Student: The binder, an antibody Fv, covers a mostly helical surface of centromere protein X from Ursus, mixing hydrophobic and charged side chains.

The target is: MEETGGGFRKDLVSKLLQLHFTDGKTKVSGDALWLMAELLTIFVVETAVRSIRQAQAEDLALVDVDQLEKVLPQLLLDF

The starting design, numbered sequentially along each chain, is: VH: QVQLQQSGPELVKPGASVKISCKASGYQFLLSHISWVKQRPGEGPEWIGRINVLFGIVSSTGKFKDKATLTADKSSNTAYIHLSSLTSEDSAVYFCARRPFFGPKDYWGQGTTLTVSS VL: DIQMTQSPASLSASVGEAVTITCRLSENVDTYLAWYQQKQGKSPQLLVYRASTLLEGVPSRFSGSGSGTQFSLKINSLQPEDFGTYYCQHTSGAVRTFGGGTKLEIK

This is the structural model for those sequences.
């Protein structure tokens, strides 16, 4: 619990990764899980921040697909 | 405390190559970009490029694509710029700068003076 | 490549006055523009990012505005420590470009 930072749970990330492993013996280290969870958290939080700012700039109370389409291209390049 | 320590000044002849280092400490090196900036005396800064330390992805200005190669060594927390086929136009101070992913705050190295002289 | 034009190239003003520096770009960069201050012998220091957001610790007398292709940095009530050179930098796309600079001299 010391490293959860309010982001994605490592057990969820582990399960999602393992759904796509084709052999029954491949494992994911705790450090790899931490890195993946941290990257997901950073990405989602930044998407939310930019999307809210975009909606406010358009005088909208709703973040919809249009707001995401406007912010994600530059967000991906900033990563 | 975040620190970027660059290698010392370089005096080289035209046609040579040089490698400048930028050693990082005080933060998680993997979760950041390292950028490189060139500044000739009396001129403004010129952005060369950046490396995403985690993935090794490099973005650079077209002017520098054939001049500068950016790399990072994760095990030593050090970024490098390799400058090739040096001319007098390459004489400048070269800065490295670090930015966390999506964060605005930059931390700058002290600069490295490169002198290309016949 | 996005062309950037900063104006004026140099500017003199007295302590307590207000000044405005502008940056025009050849392409729309939305709000992806930053302002830097550079003192002689030092590296550039970030003041404003995303056109109008002040970096923590930057005095409130600094303000940025604009979007698209034209941006401004305003300094209200100039202080002696504000002299130096100011640069805009676009942060749209994966490549960055600095403007040509505005040298601010305090009378």
């Amino acid at each position: 619990m010391e490293e959860t930072g309010g982001g994605f749970r490592k057990d969820l990330v582990s399960k999602l990764l393992q759904l796509h492993f084709t052999d029954g013996k491949t494992k994911v280290s705790g450090d790899a899980l931490w890195l993946m969870a941290e990257l997901l958290t950073i990405f989602v939080v930044e998407t939310a921040v930019r999307s809210i700012r975009q909606a406010q700039a358009e005088d909208l109370a709703l973040v919809d697909v249009d707001q995401l389409e406007k912010v994600l291209p530059q967000l991906l390049l900033d990563f | 405390q975040v620190q970027l320590q660059q290698s010392g000044p370089e005096l080289v002849k035209p046609g040579a190559s040089v490698k400048i280092s930028c050693k990082a400490s005080g933060y998680q090196f993997l979760l950041s970009h390292i950028s490189w900036v060139k500044q000739r005396p009396g001129e403004g800064p010129e952005w060369i490029g950046r490396i995403n330390v985690l993935f090794g992805i490099v973005s650079s200005t077209g002017k520098f694509k054939d001049k500068a190669t950016l790399t990072a060594d994760k095990s030593s927390n050090t970024a490098y710029i390799h400058l090739s086929s040096l001319t007098s136009e390459d004489s400048a101070v070269y800065f490295c700068a670090r930015r966390p992913f999506f964060g605005p705050k930059d931390y700058w190295g002290q600069g490295t003076t490169l002198t290309v002289s016949s | 490549d996005i062309q950037m034009t900063q104006s004026p190239a140099s500017l003199s003003a007295s302590v307590g006055e207000a000044v405005t520096i502008t940056c025009r770009l050849s392409e729309n960069v939305d709000t992806y523009l930053a302002w830097y201050q550079q003192k002689q012998g030092k590296s550039p220091q970030l003041l404003v990012y995303r056109a109008s957001t002040l970096l923590e610790g930057v005095p409130s007398r600094f303000s940025g505005s604009g979007s698209g292709t034209q941006f401004s940095l305003k300094i209200n009530s100039l202080q002696p420590e504000d002299f130096g050179t100011y640069y805009c930098q676009h942060t749209s796309g994966a490549v960055r470009t600095f403007g040509g600079g505005t040298k601010l001299e305090i009378k």

Tutor: The structures and binding effects here all come from computed models, not measurements.

Student: The first round makes heavy R99→L and F101→R in CDR-H3. R99 has no steady contact, while F101 rests on target L39 and F79. Would this strengthen the grip?

Tutor: No, the predicted grip is far weaker, with no reliable pose. A charge probably suits that hydrophobic patch poorly, though R99 could also support the loop.

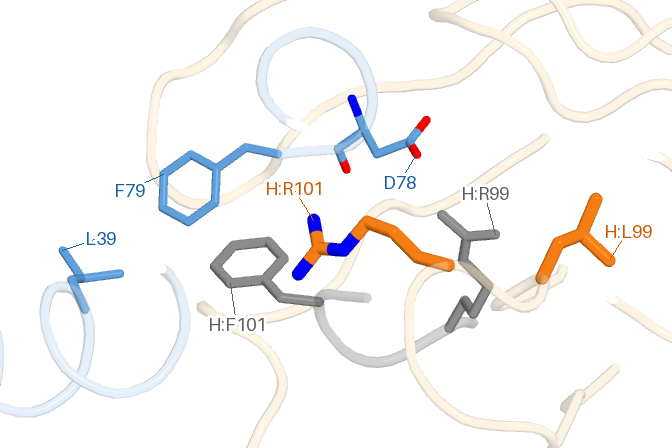
Heavy F101→R and R99→L are overlaid on the parent's pose near target L39, D78 and F79, with old side chains gray, new ones orange and target residues blue. The close-ups each come from a single predicted structure, whose polar contacts are dashed; the text follows the consensus of the predictions, so the two can differ.

Student: Heavy L54 touches target L35 and L39, and light Y32 touches target Q74. What happens with heavy L54→N and light Y32→F?

Tutor: Predicted binding drops sharply, and the placement becomes uncertain. Polar asparagine may be a poor partner for leucines, but this pair can't separate the changes.

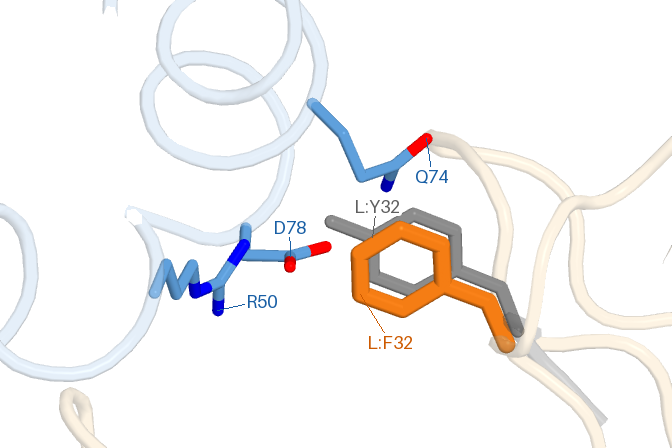
Light Y32→F is overlaid on the parent's pose beside target R50, Q74 and D78.

Student: Heavy F102 lies against target I42, E46, L75, D78 and F79; light S92 grazes target Q74. Are heavy F102→L and light S92→T likely to make the binder stickier?

Tutor: No, it's likely unchanged. Leucine touches target I42, V45 and E46, while light T92 hydrogen-bonds to target Q74, and heavy G103's backbone to target E46. These bonds may offset lost ring packing.

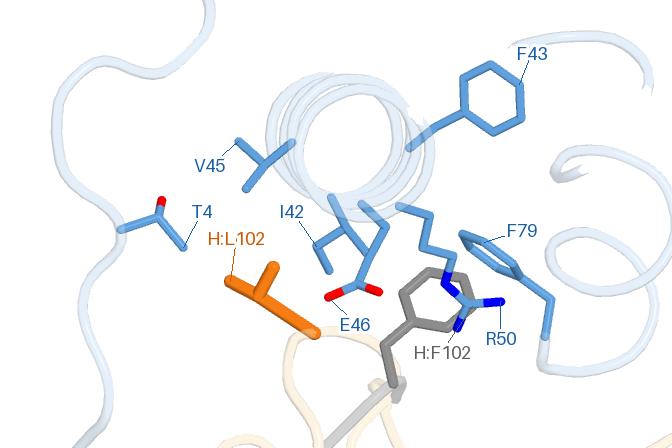
Heavy F102→L is shown with target I42, F43, V45, E46 and F79.

Student: Heavy K105 makes no lasting contact. Does K105→R improve complementarity?

Tutor: No, modelled binding is about the same. Arginine keeps the charge and finds no partner either.

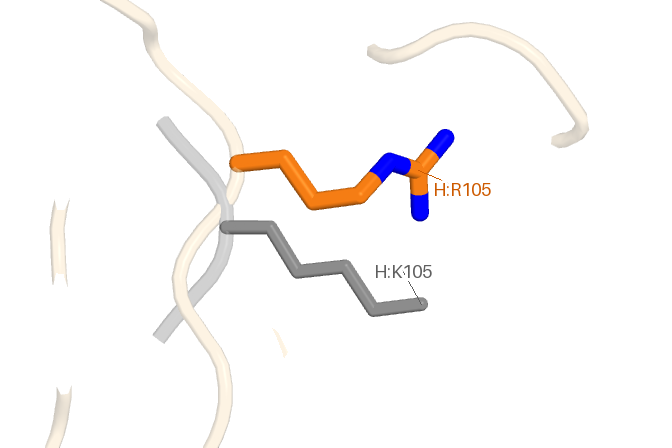
Heavy K105→R is shown, with no target residue close enough to draw.

Student: Heavy R50 hydrogen-bonds to target L77's backbone, and heavy F55 leans on target F79. Do R50→V and F55→W give better affinity than the parent has?

Tutor: No, predicted affinity is much poorer, without a dependable pose. Valine cannot make that bond, and tryptophan may crowd its site.

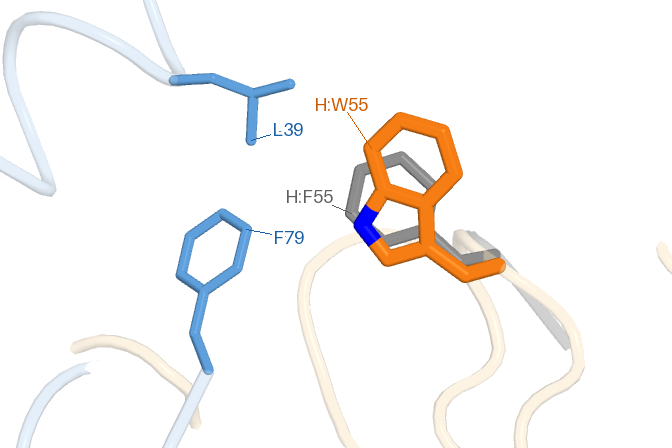
Heavy F55→W is overlaid on the parent's pose near target L39 and F79.

Student: Heavy G103 has no steady contact in the parent. Would G103→S strengthen the grip?

Tutor: Yes, binding is predicted to strengthen, making this the new parent. Serine has no steady contact either, so contacts don't explain it. Perhaps replacing flexible glycine steadies CDR-H3.

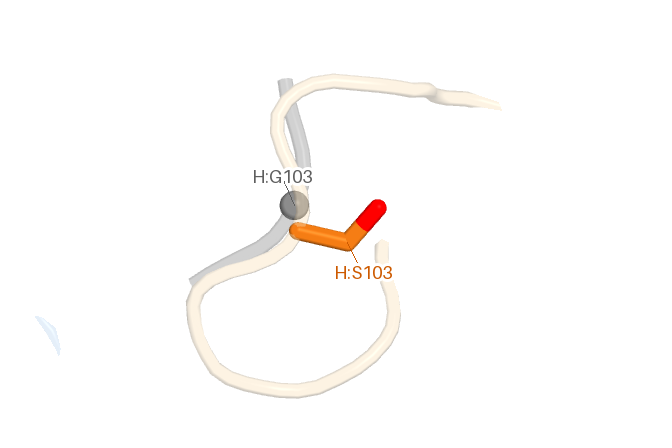
Heavy G103→S is shown, with no target residue within drawing range.

Student: What happens with heavy R50→N alone, at the arginine bonded to target L77's backbone?

Tutor: Binding likely goes down. Asparagine loses the contact, presumably being too short, as valine would be. Heavy H33 also trades its packing on target F79 for a hydrogen bond to target D78's backbone.

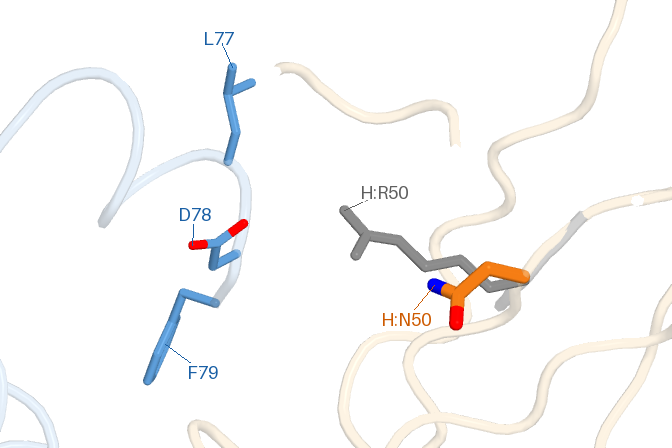
Heavy R50→N is shown beside target L77, D78 and F79.

Student: In the parent, heavy H33 presses on target F79, and light A94 brushes target L77. Are heavy H33→N and light A94→V likely to make it stickier?

Tutor: No, likely less sticky. Valine now packs against target L77, but asparagine only skims target D78 and F79. Losing the histidine ring may cost more than valine adds.

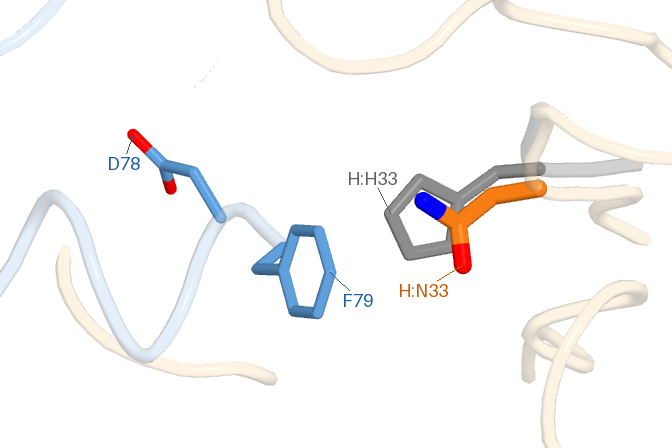
Heavy H33→N is shown with target D78 and F79.

Student: Heavy Y27 has no stable contact, and heavy N52 just reaches target F79. Do Y27→F and N52→Y improve complementarity?

Tutor: No, modelled binding worsens greatly, and no trustworthy pose emerges. Tyrosine may be too bulky beside target F79, though Y27→F could contribute.

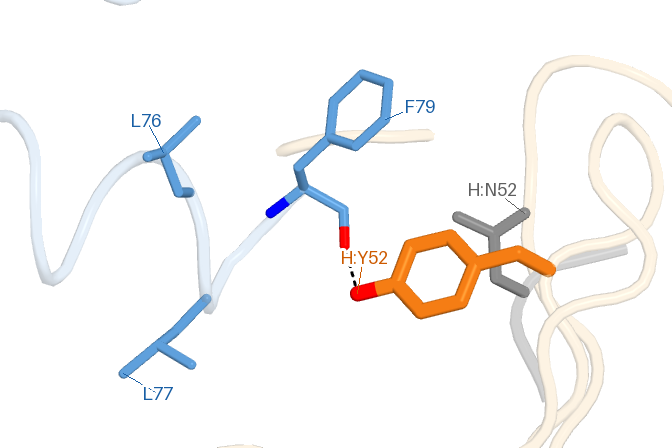
Heavy N52→Y is shown near target L76, L77 and F79.

Student: Neither heavy I57 nor light T31 holds a steady contact. Do heavy I57→K and light T31→D give better affinity?

Tutor: Yes, computed affinity is better, and both carry forward. Light D31 forms a salt bridge with target R53, while the lysine finds no partner. That charge pairing is the plausible cause, though it isn't isolated.

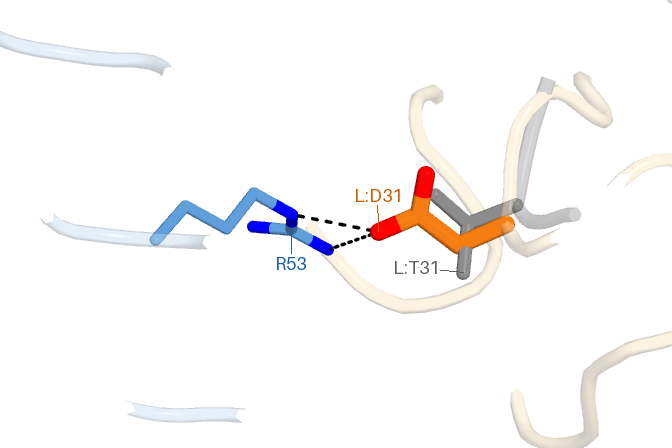
Light T31→D is shown with target R53.

Student: In this parent, heavy Q28 lies on target W34, and light T53 hydrogen-bonds to target R53. Would heavy Q28→N and light T53→S strengthen the grip?

Tutor: No, predicted binding stays roughly where it is. Serine keeps the bond, and the shorter asparagine loses target W34, suggesting that contact matters little.

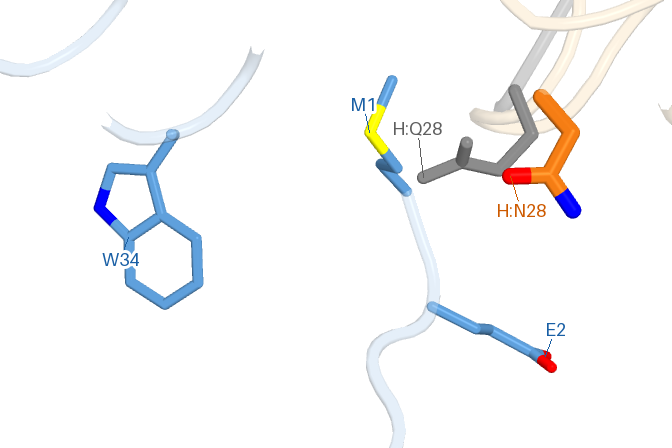
Heavy Q28→N is shown near target M1, E2 and W34.

Student: What about light T53→S by itself, where threonine bonds to target R53?

Tutor: Binding likely stays put. The bond survives, and heavy F102 adds contact with target F43. Threonine's methyl seems dispensable.

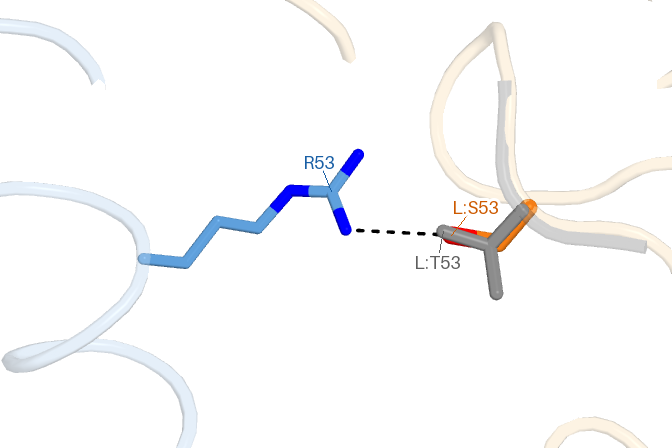
Light T53→S is shown with target R53.

Student: Light Y32 packs against target Q74, which light S92 only grazes. Are Y32→F and S92→R likely to make it stickier?

Tutor: No, likely unchanged. Phenylalanine keeps the packing, and arginine still hardly touches. The tyrosine hydroxyl looks unnecessary, which points to heavy L54→N as the likelier problem in the second round.

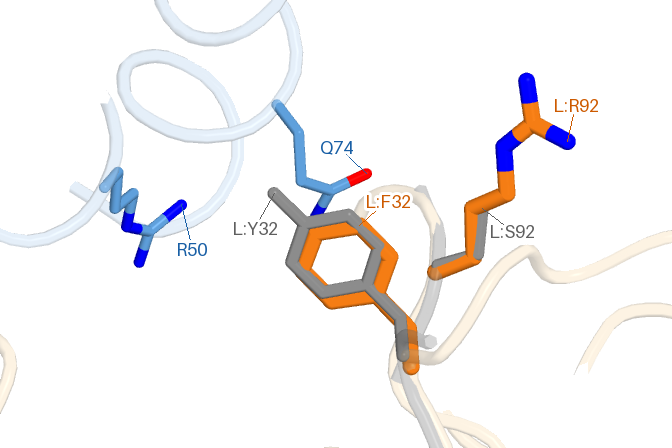
Light Y32→F and S92→R are shown near target R50 and Q74.

Student: Light S52 makes glancing contact with target R53, as light S92 does with target Q74. Do S52→N and S92→D improve complementarity?

Tutor: No, modelled binding worsens, although asparagine gains a hydrogen bond to target R53. Aspartate stays marginal at target Q74. The contacts don't explain the loss, and either change could be responsible.

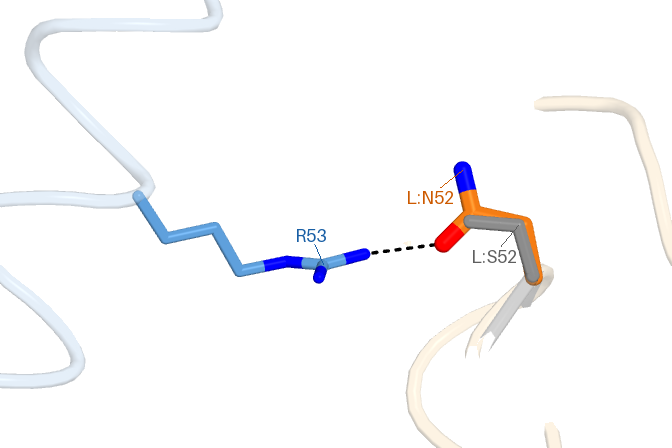
Light S52→N is shown with target R53.

Student: Heavy F55 sits on target F79, and light D30 has no regular contact. Do heavy F55→L and light D30→G give better affinity?

Tutor: Yes, predicted affinity is better, so this becomes the parent. Leucine keeps the packing, while glycine has no steady contact. Heavy H33 and N52 gain hydrogen bonds to target F79's backbone, and heavy F102 reaches target F43. A smaller side chain may let the target's end settle in, consistent with tryptophan's result, but glycine may share the credit.

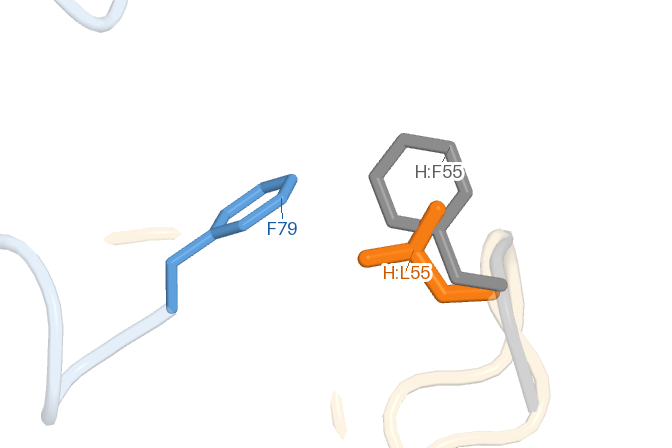
Heavy F55→L is shown against target F79.

Student: Heavy R50 bonds to target L77's backbone, and light D31 pairs with target R53. Would heavy R50→K and light D31→L strengthen the grip?

Tutor: No, the predicted grip weakens. Lysine merely brushes target L77 and D78, and leucine loses the salt bridge. Heavy L31 leaves target W34, while light R50 loses its backbone bond to target R53 but escapes the like charge of target R50. Both lost polar anchors probably matter.

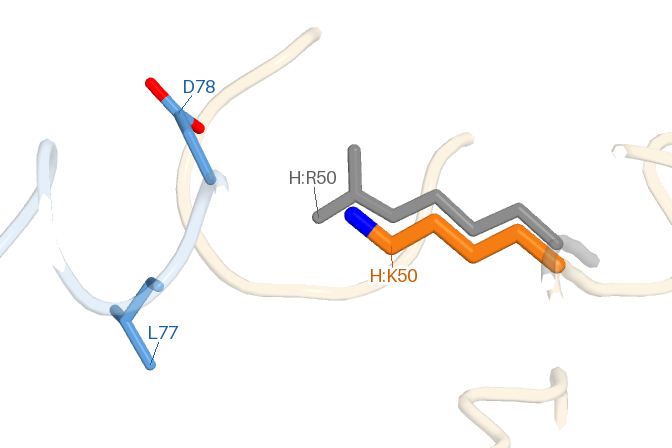
Heavy R50→K is shown beside target L77 and D78.

Student: Which design comes out best?

Tutor: The one carrying heavy F55→L, I57→K and G103→S with light D30→G and T31→D. It is predicted to bind far better than the start, with moderate confidence in its interface.

Its sequence is: VH: QVQLQQSGPELVKPGASVKISCKASGYQFLLSHISWVKQRPGEGPEWIGRINVLLGKVSSTGKFKDKATLTADKSSNTAYIHLSSLTSEDSAVYFCARRPFFSPKDYWGQGTTLTVSS VL: DIQMTQSPASLSASVGEAVTITCRLSENVGDYLAWYQQKQGKSPQLLVYRASTLLEGVPSRFSGSGSGTQFSLKINSLQPEDFGTYYCQHTSGAVRTFGGGTKLEIK

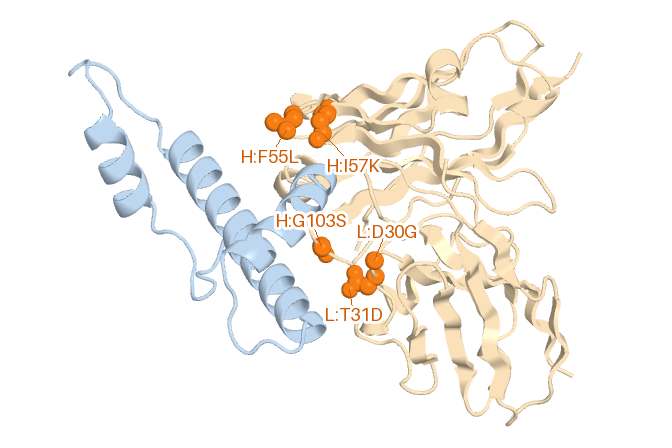
The final complex shows the target in pale blue, the binder in pale orange and the changed side chains as orange spheres.

Student: So what does this target want?

Tutor: The predictions favor hydrophobic cover for target L35, L39, I42 and F79, supplied by leucines at heavy 54 and 55 and phenylalanines at heavy 101 and 102. Around the target's end, they favor heavy H33, a compact polar heavy N52, and arginine at heavy 50 to reach target L77's backbone. Serine beats glycine at heavy 103.

On the light chain, the favored design pairs D31 with target R53 and R96 with target D78. A small hydroxyl side chain at light 53 also meets target R53, while an aromatic ring at light 32 and the backbones of light T91 and G93 hold target Q74.

They argue against replacing heavy R50 and, more tentatively because those changes come in pairs, against polar or charged residues at heavy 54 and 101 or extra bulk at heavy 52 and 55.